Minibinder variants against a carboxymuconolactone decarboxylase family protein

The binder covers a mostly helical surface on a carboxymuconolactone decarboxylase family protein from Pseudomonadota. Three stretches of the target form this surface: a helix end and loop near the N-terminus, a lysine-rich segment in mid-chain, and a short helix at the C-terminus. All structures and outcomes here are computed from predicted interfaces, not measured.

Target sequence: MARLTVHTVETAPEAAKPRVEAALKNNGFIPNLIGVLANAPEALAFYQEVGKLNAANSLTPGEVEVIQIIAARTNECGFCVAGHTKLATLKKLLSEQSIKASRALAAGEFDDAKLGALAAFTQAVMAKKGAVSDAELKAFFDAGYNQQQAVEVVMGVALATLCNYVNNVAQTDINPELQAFA

Starting binder sequence: GEELEKSLKALEKFLDAGDDEDIIMEAANDIFYYFYLYGKEGEYAPDISEIFYLFLDYFVKGDEEAKEKLKEYL

Structure prediction before any mutation:
């Protein structure tokens, strides 16, 4: 059982209700992460607005999900691993092998070498709190990424970490609709 | 039973959705929900579980044989 309240539309603070309602409409159920974030209406707003900005990145939707899965796995957030695995699978954003490699933190096992380089850079960013070596940054650029995308990786890690840490603090239960992807 | 009937309704919704992405996703969520609730234990767990795995084979992997098997449930 979660350690923080998991809100419904009815129980949410008034300032959060419209965003909880929108999440219900958009997903067909209320992800428990949304229910937990609703305890802090501005945190819920941050999550949803930064999510829109992250989706508008120059990275592909698949690359965005590689970052999200790696961050969730690194931060040990089962909820987020399940949620982003489901998204990548159902929207056909990543191959089965790339999802497997992301979930395993196995940068060398991607079926796309460019995605493997993205994964390695993301892992280095997280392991070193952004202070990657010159060689690690060069390898990222040599794989075909650019300076904008180096910053976009950090943006994706920041968004994921909010979700991962909120879920870990709350011990958020994984919704039935997500369990198959856990 | 009632649990299988719910899974079959979700499957029918999926197969009838055509290209309507919102209806497809609603139906997929229902298939996943009933797989979680009823797919491990009970008289109809094998059928409910099979609907879930055939859905993934067809929808994600493009396996048209899986689609034909799904139709046989209805």
């Amino acid at each position: 059982m979660a350690r923080l309240t998991v809100h419904t539309v009815e129980t949410a603070p008034e300032a959060a209700k419209p965003r909880v309602e929108a999440a219900l409409k958009n997903n067909g159920f209320i992800p428990n992460l949304i229910g937990v974030l609703a305890n802090a209406p501005e945190a819920l707003a941050f999550y949803q607005e930064v999510g829109k900005l992250n989706a508008a990145n120059s990275l592909t939707p698949g690359e965005v999900e590689v970052i999200q899965i790696i961050a969730a796995r690194t931060n040990e957030c089962g909820f987020c691993v399940a949620g982003h695995t489901k998204l990548a699978t159902l929207k056909k954003l990543l191959s089965e092998q790339s999802i497997k490699a992301s979930r395993a933190l196995a940068a060398g096992e991607f079926d796309d070498a460019k995605l493997g380089a993205l994964a390695a850079f993301t892992q280095a960013v997280m392991a070193k709190k952004g202070a990657v070596s010159d060689a690690e940054l060069k390898a990222f650029f040599d794989a075909g990424y650019n300076q904008q995308q180096a910053v976009e990786v950090v943006m994706g890690v920041a968004l994921a970490t909010l979700c991962n840490y909120v879920n870990n603090v709350a011990q958020t239960d994984i919704n039935p609709e997500l369990q198959a992807f856990a | 039973g009632e649990e299988l009937e719910k899974s079959l309704k979700a499957l029918e919704k999926f197969l009838d959705a055509g290209d309507d992405e919102d209806i497809i996703m609603e139906a997929a969520n229902d298939i996943f929900y009933y797989f979680y609730l009823y797919g491990k234990e009970g008289e109809y767990a094998p059928d409910i579980s099979e609907i879930f795995y055939l859905f993934l084979d067809y929808f994600v992997k493009g396996d048209e044989e899986a689609k034909e098997k799904l139709k046989e449930y209805l």

The 74-residue binder meets the target with its second and third helices. Each variant is made from, and compared with, the working design, meaning the best one so far.

Variant 1. p.Phe55Gln replaces a ring on binder helix 3 that only grazes target Leu90. The mutation is predicted to weaken binding and is dropped. The variant has no reliable placement on the target. The ring may support the binder's own packing in a way that polar glutamine cannot.

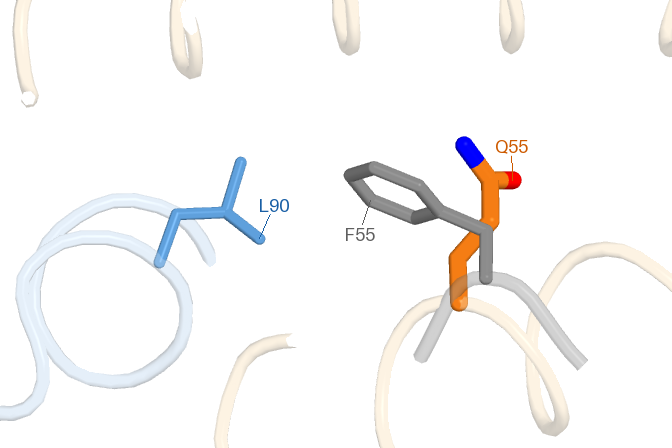
p.Phe55Gln beside target Leu90, with the old side chain in gray, the new one in orange and the target in blue. In every panel, a dashed line is a polar contact in that particular model; the description keeps to bonds found in a majority of the models.

Variant 2. p.Phe35Glu changes a helix 2 residue that rests on target Ala180. By the model, this variant is less likely to bind, and Phe35 stays. Its bound position is uncertain, but a carboxylate is probably a poor partner for alanine's methyl group.

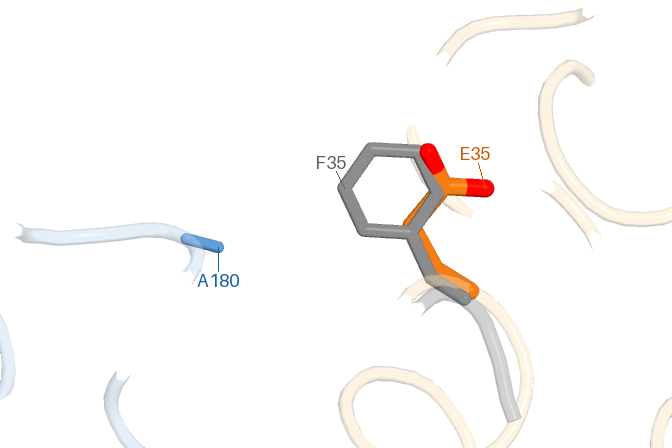
p.Phe35Glu next to target Ala180.

Variant 3. p.Asp57Asn/p.Lys61Asn removes two charges from helix 3. Binder Asp57 has no lasting target contact, while Lys61 forms a salt bridge with target Glu96. The pair is computed to be unfavorable and is discarded. No dependable complex emerges, and the effect cannot be assigned to either mutation.

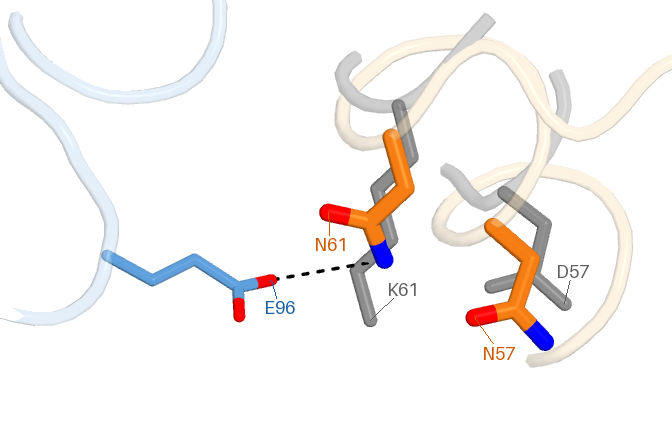
p.Asp57Asn/p.Lys61Asn with target Glu96.

Variant 4. p.Asn29His/p.Tyr36Trp enlarges two helix 2 residues. Binder Asn29 hydrogen-bonds to target Lys86 and the backbone of target Asn27, and lies against target Phe29. Binder Tyr36 covers target Pro176 and Gln179. The modelled interaction gets weaker, so neither mutation is kept. The new contacts are unresolved, and either larger side chain could be crowding the interface.

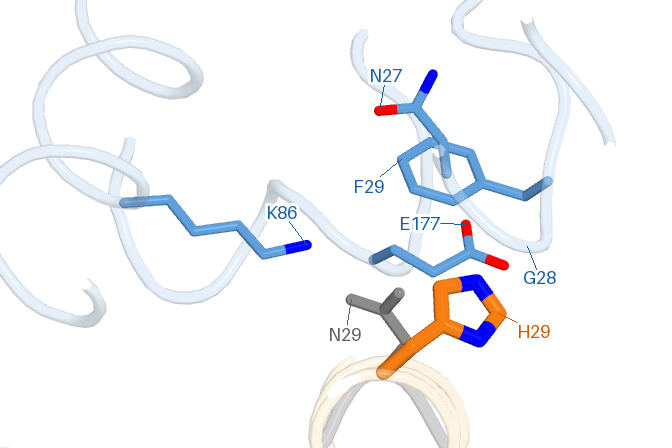
p.Asn29His overlaid on the earlier pose, with target Asn27, Gly28, Phe29, Lys86 and Glu177.

Variant 5. p.Asn29Ser shortens the binder side chain that links target Asn27 and Lys86. This is expected to hurt, and the asparagine remains. The model cannot place the variant with certainty. Serine can hydrogen-bond, but may be too short to reach both partners.

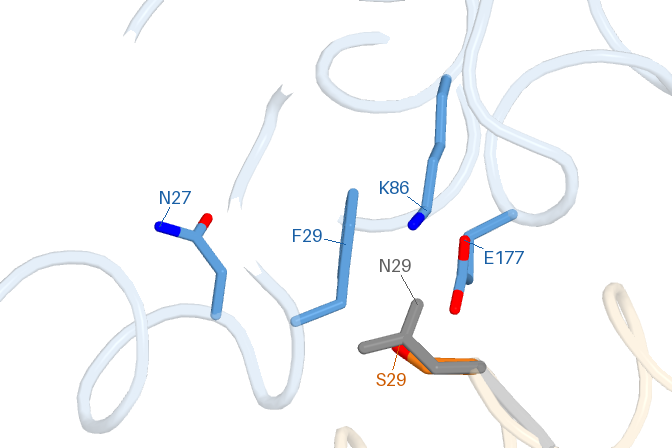
p.Asn29Ser superimposed on the earlier pose, near target Asn27, Phe29, Lys86 and Glu177.

Variant 6. p.Phe32Tyr adds a hydroxyl to a helix 2 ring lodged among target Lys86, Leu90, Glu177 and Phe181. The addition is predicted to weaken binding and is set aside. No clear binding arrangement results, perhaps because this spot cannot take a longer, more polar ring.

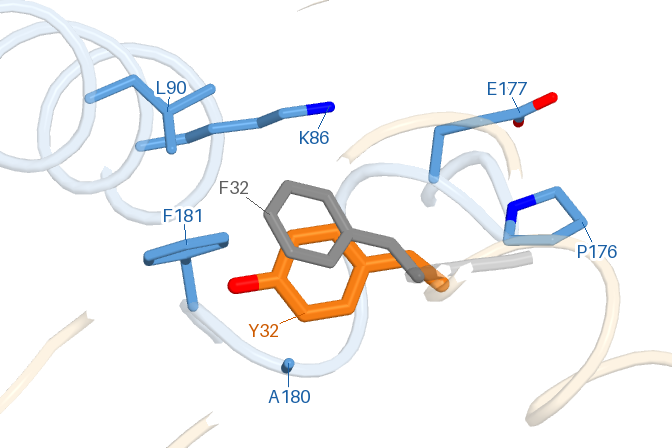
p.Phe32Tyr among target Lys86, Leu90, Glu177 and Phe181.

Variant 7. p.Val60Trp puts an indole on helix 3 where valine touches target Thr89. The variant is less likely to bind, by the model, and Val60 is retained. Its docking is ill defined, but tryptophan is plausibly too bulky to sit against the target helix.

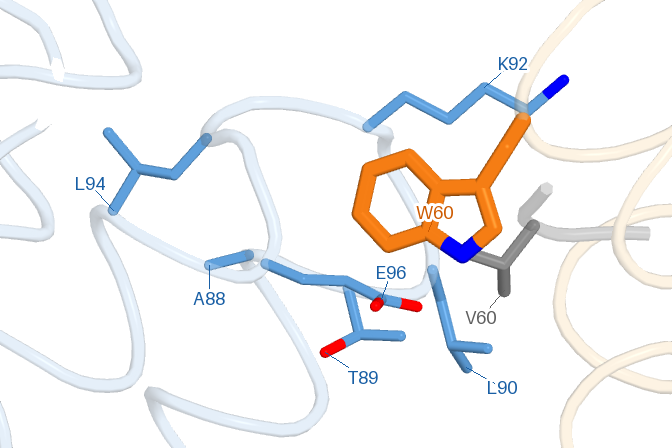
p.Val60Trp facing target Thr89, Leu90, Lys92 and Glu96.

Variant 8. p.Asn29Met swaps the binder amide that bonds to target Asn27 and Lys86 for a thioether. The swap is computed to be unfavorable and is not adopted. There is no trustworthy pose to inspect, though methionine's inability to replace those hydrogen bonds is a likely cause.

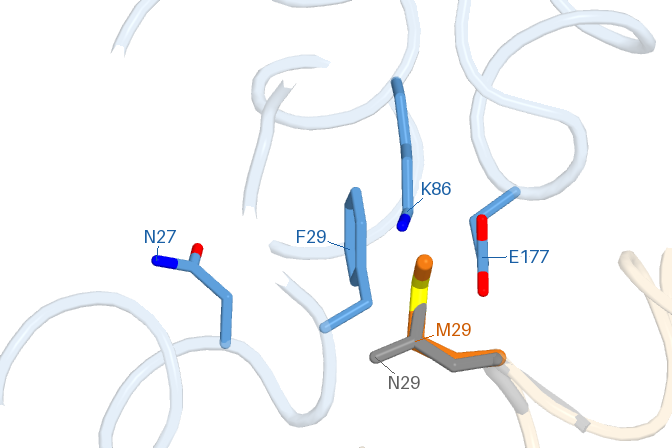
p.Asn29Met placed on the earlier pose, with target Asn27, Phe29, Lys86 and Glu177.

Variant 9. p.Phe32Lys introduces a positive charge where the binder's ring meets target Lys86, Leu90, Glu177 and Phe181. The modelled interaction weakens, leaving the working design unchanged. The complex is poorly defined. Partly burying a charge near target Lys86 may cost more than pairing with Glu177 could return.

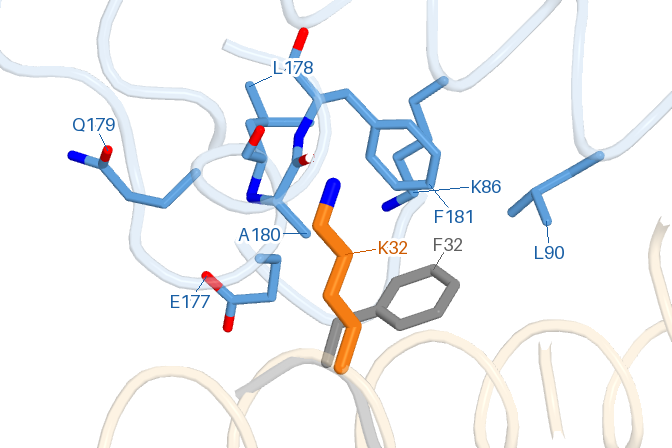
p.Phe32Lys overlaid on the earlier pose, among target Lys86, Leu90, Glu177 and Phe181.

Variant 10. p.Val60Leu lengthens the binder side chain resting on target Thr89. The mutation is expected to hurt and is dropped. The model settles on no firm placement. Taken with the tryptophan result, this suggests little room for anything larger than valine.

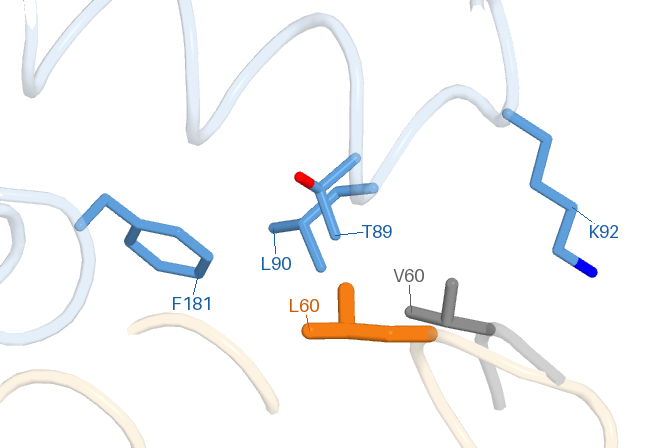
p.Val60Leu superimposed on the earlier pose, beside target Thr89, Leu90, Lys92 and Phe181.

Variant 11. p.Phe32Ala removes the binder ring that contacts target Lys86, Leu90, Glu177 and Phe181. The mutation is predicted to strengthen binding and enters the working design. Alanine only brushes target Pro176, Glu177, Ala180 and Phe181, but binder Phe52 now reaches target Phe181. Despite its contacts, the old ring may have held the surfaces apart, whereas a small nonpolar group lets them settle together.

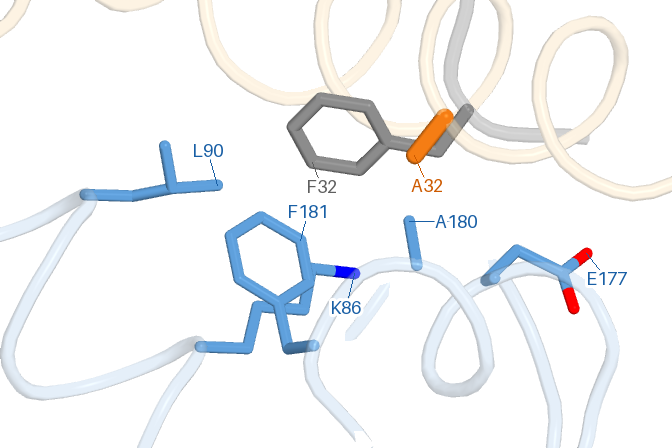
p.Phe32Ala with target Lys86, Leu90, Glu177, Ala180 and Phe181.

Variant 12. p.Glu26Lys reverses the charge of a helix 2 residue with no persistent target contact. By the model, the variant is more likely to bind, and it becomes the working design. Binder Lys26 hydrogen-bonds to the backbone of target Lys25 and lies against target Gly28, while binder Ala32 settles onto target Glu177. Lysine probably suits this helix end because it can donate a hydrogen bond to an exposed carbonyl, which glutamate cannot.

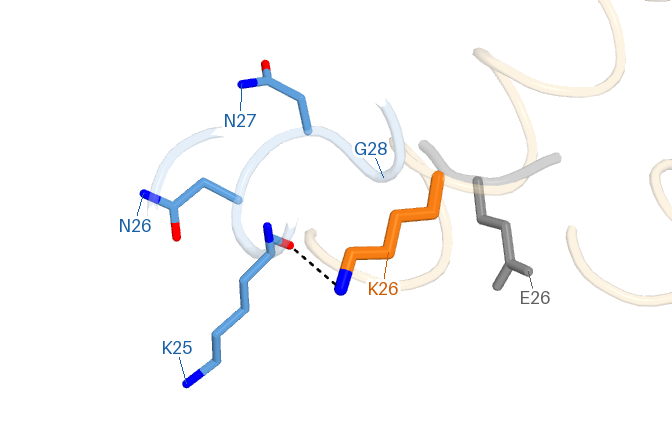
p.Glu26Lys alongside target Lys25, Asn26, Asn27 and Gly28.

Variant 13. p.Ala32Ser adds a hydroxyl to the binder methyl group that sits against target Glu177. The modelled interaction gets much weaker, and alanine stays. Serine makes only glancing contact with the target's C-terminal helix. Binder Phe52 and Leu56 both lose target Phe181, and binder Lys26 leaves target Gly28. A hydroxyl shielded from water without a good partner may unsettle the surrounding packing.

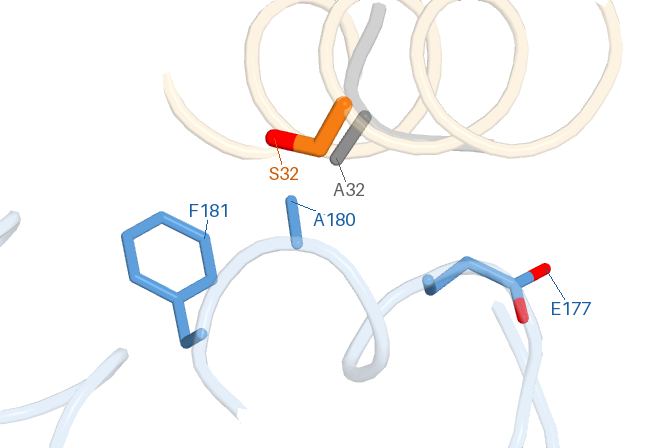
p.Ala32Ser near target Glu177, Ala180 and Phe181.

Variant 14. p.Phe59His exchanges a helix 3 ring that leans on target Leu90 and Lys92, at a position whose backbone also hydrogen-bonds to Lys92. The exchange is computed to be favorable and is carried forward. Histidine keeps those contacts and adds a hydrogen bond to the backbone of target Leu90, the likely source of the gain. Elsewhere, binder Lys26 picks up target Asn27. The salt bridge from binder Lys61 to target Glu96 disappears, so it seems dispensable here.

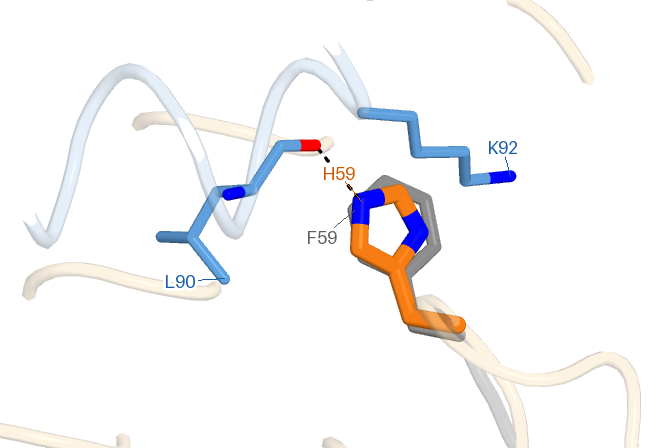
p.Phe59His beside target Leu90 and Lys92.

Variant 15. p.Ala32Ser again alters the binder's contact with target Glu177, now with binder His59 in place. It is predicted to weaken binding greatly and is discarded. Serine just skims the target, and the binder loses packing from Lys26 to target Asn27, Asn29 to target Glu177, and Leu56 to target Phe181. A new salt bridge between binder Glu21 and target Lys91 does not compensate. Binder position 32 appears to need a side chain that is nonpolar as well as small.

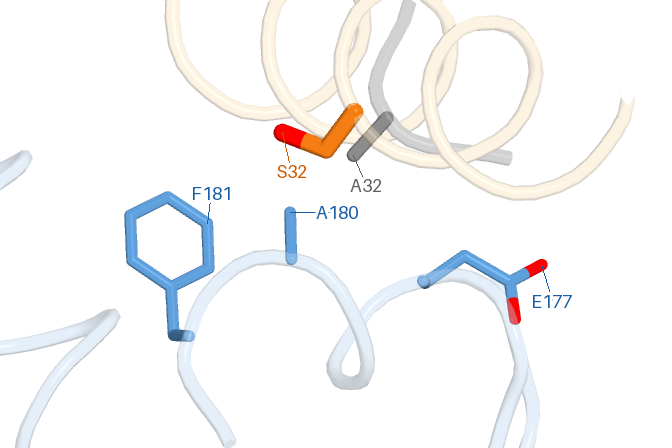
p.Ala32Ser with target Glu177, Ala180 and Phe181.

Variant 16. p.Tyr33Lys/p.Tyr36Met replaces two tyrosines on helix 2. Both lie on target Pro176, with Tyr33 also touching target Glu177 and Tyr36 touching target Gln179. The pair is expected to help and joins the working design. Both new side chains preserve the old contacts, while Lys33 adds a salt bridge to target Glu177 and Met36 extends to target Ala180. Charge pairing and a more flexible fit may both contribute, but neither mutation is tested alone.

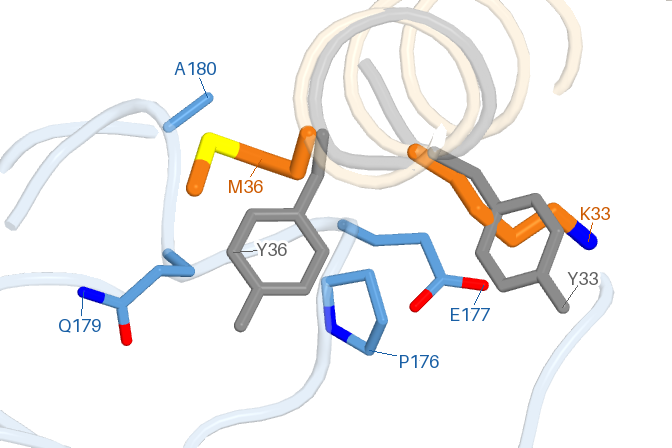
p.Tyr33Lys/p.Tyr36Met against target Pro176, Glu177, Gln179 and Ala180.

Variant 17. p.Asn29Phe/p.Met36Arg changes the binder amide bonded to target Asn27 and Lys86, along with the methionine covering target Pro176, Gln179 and Ala180. This variant is far less likely to bind, by the model, and is not kept. It cannot be positioned reliably. Losing the amide fits the earlier results at binder position 29, although a charge on a largely nonpolar patch could also be responsible.

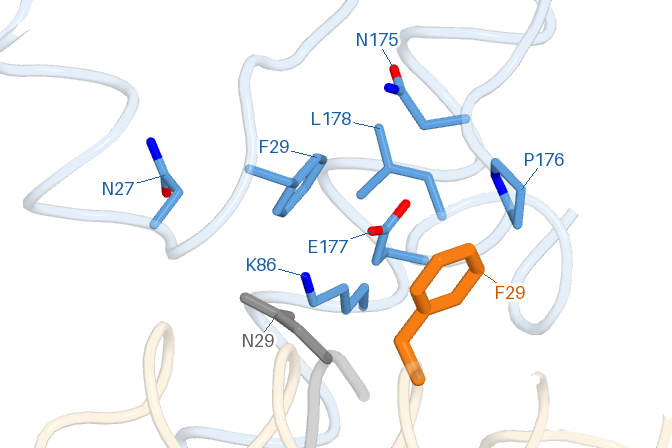
p.Asn29Phe overlaid on the earlier pose, with target Asn27, Phe29, Lys86 and Glu177.

Variant 18. p.Met25Phe places a ring on helix 2 where methionine lies across target Leu90 and Lys91. The mutation is computed to be strongly unfavorable, so Met25 remains. Phenylalanine keeps both contacts and also touches target Lys86, so the contacts do not explain the loss.

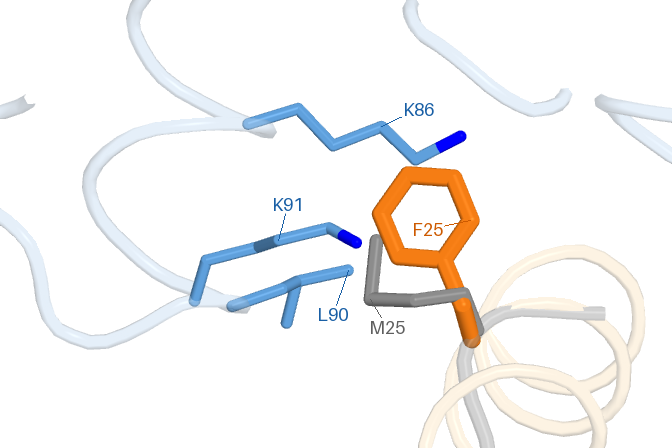
p.Met25Phe next to target Lys86, Leu90 and Lys91.

The best design overall is variant 16, which carries p.Glu26Lys/p.Phe32Ala/p.Tyr33Lys/p.Tyr36Met/p.Phe59His. By the model, it is far more likely to bind than the starting design, and its interface is predicted with confidence.

Final binder sequence: GEELEKSLKALEKFLDAGDDEDIIMKAANDIAKYFMLYGKEGEYAPDISEIFYLFLDYHVKGDEEAKEKLKEYL

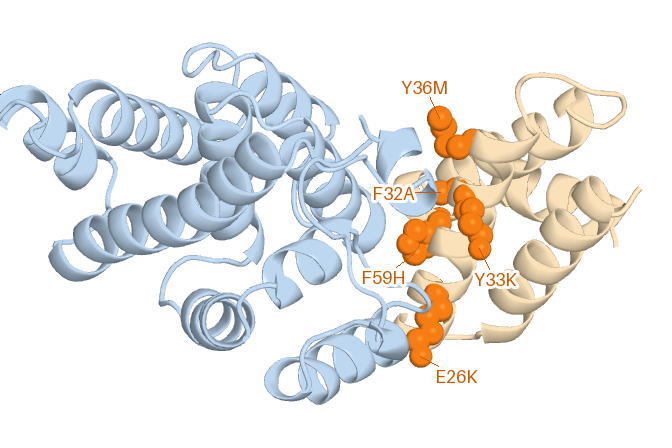
The whole final complex, with the target in pale blue, the binder in pale orange and the side chains that differ from the start as orange spheres.

Against this target, the predictions favor a closely fitted nonpolar center. Binder Met25 and Phe55 cover target Leu90, Val60 meets target Thr89, Phe52 and Leu56 meet target Phe181, and Leu37 rests on target Pro176. Binder position 32 does best with alanine, which seems to give its neighbors room to pack.

Around that center, they favor polar groups that reach the target's backbone: binder Lys26 to target Lys25, Asn29 to target Asn27, and His59 to target Leu90. Binder Asn29 also bonds to target Lys86. Along the target's C-terminal helix, binder Lys33 and Met36 are favored as a pair, supplying a positive charge for target Glu177 and a flexible nonpolar chain over Pro176 and Ala180.

On the binder, the predictions argue against bulky or polar residues at position 32, replacing Asn29, enlarging Val60, putting phenylalanine at position 25, and trading Phe35 or Phe55 for a charged or polar side chain.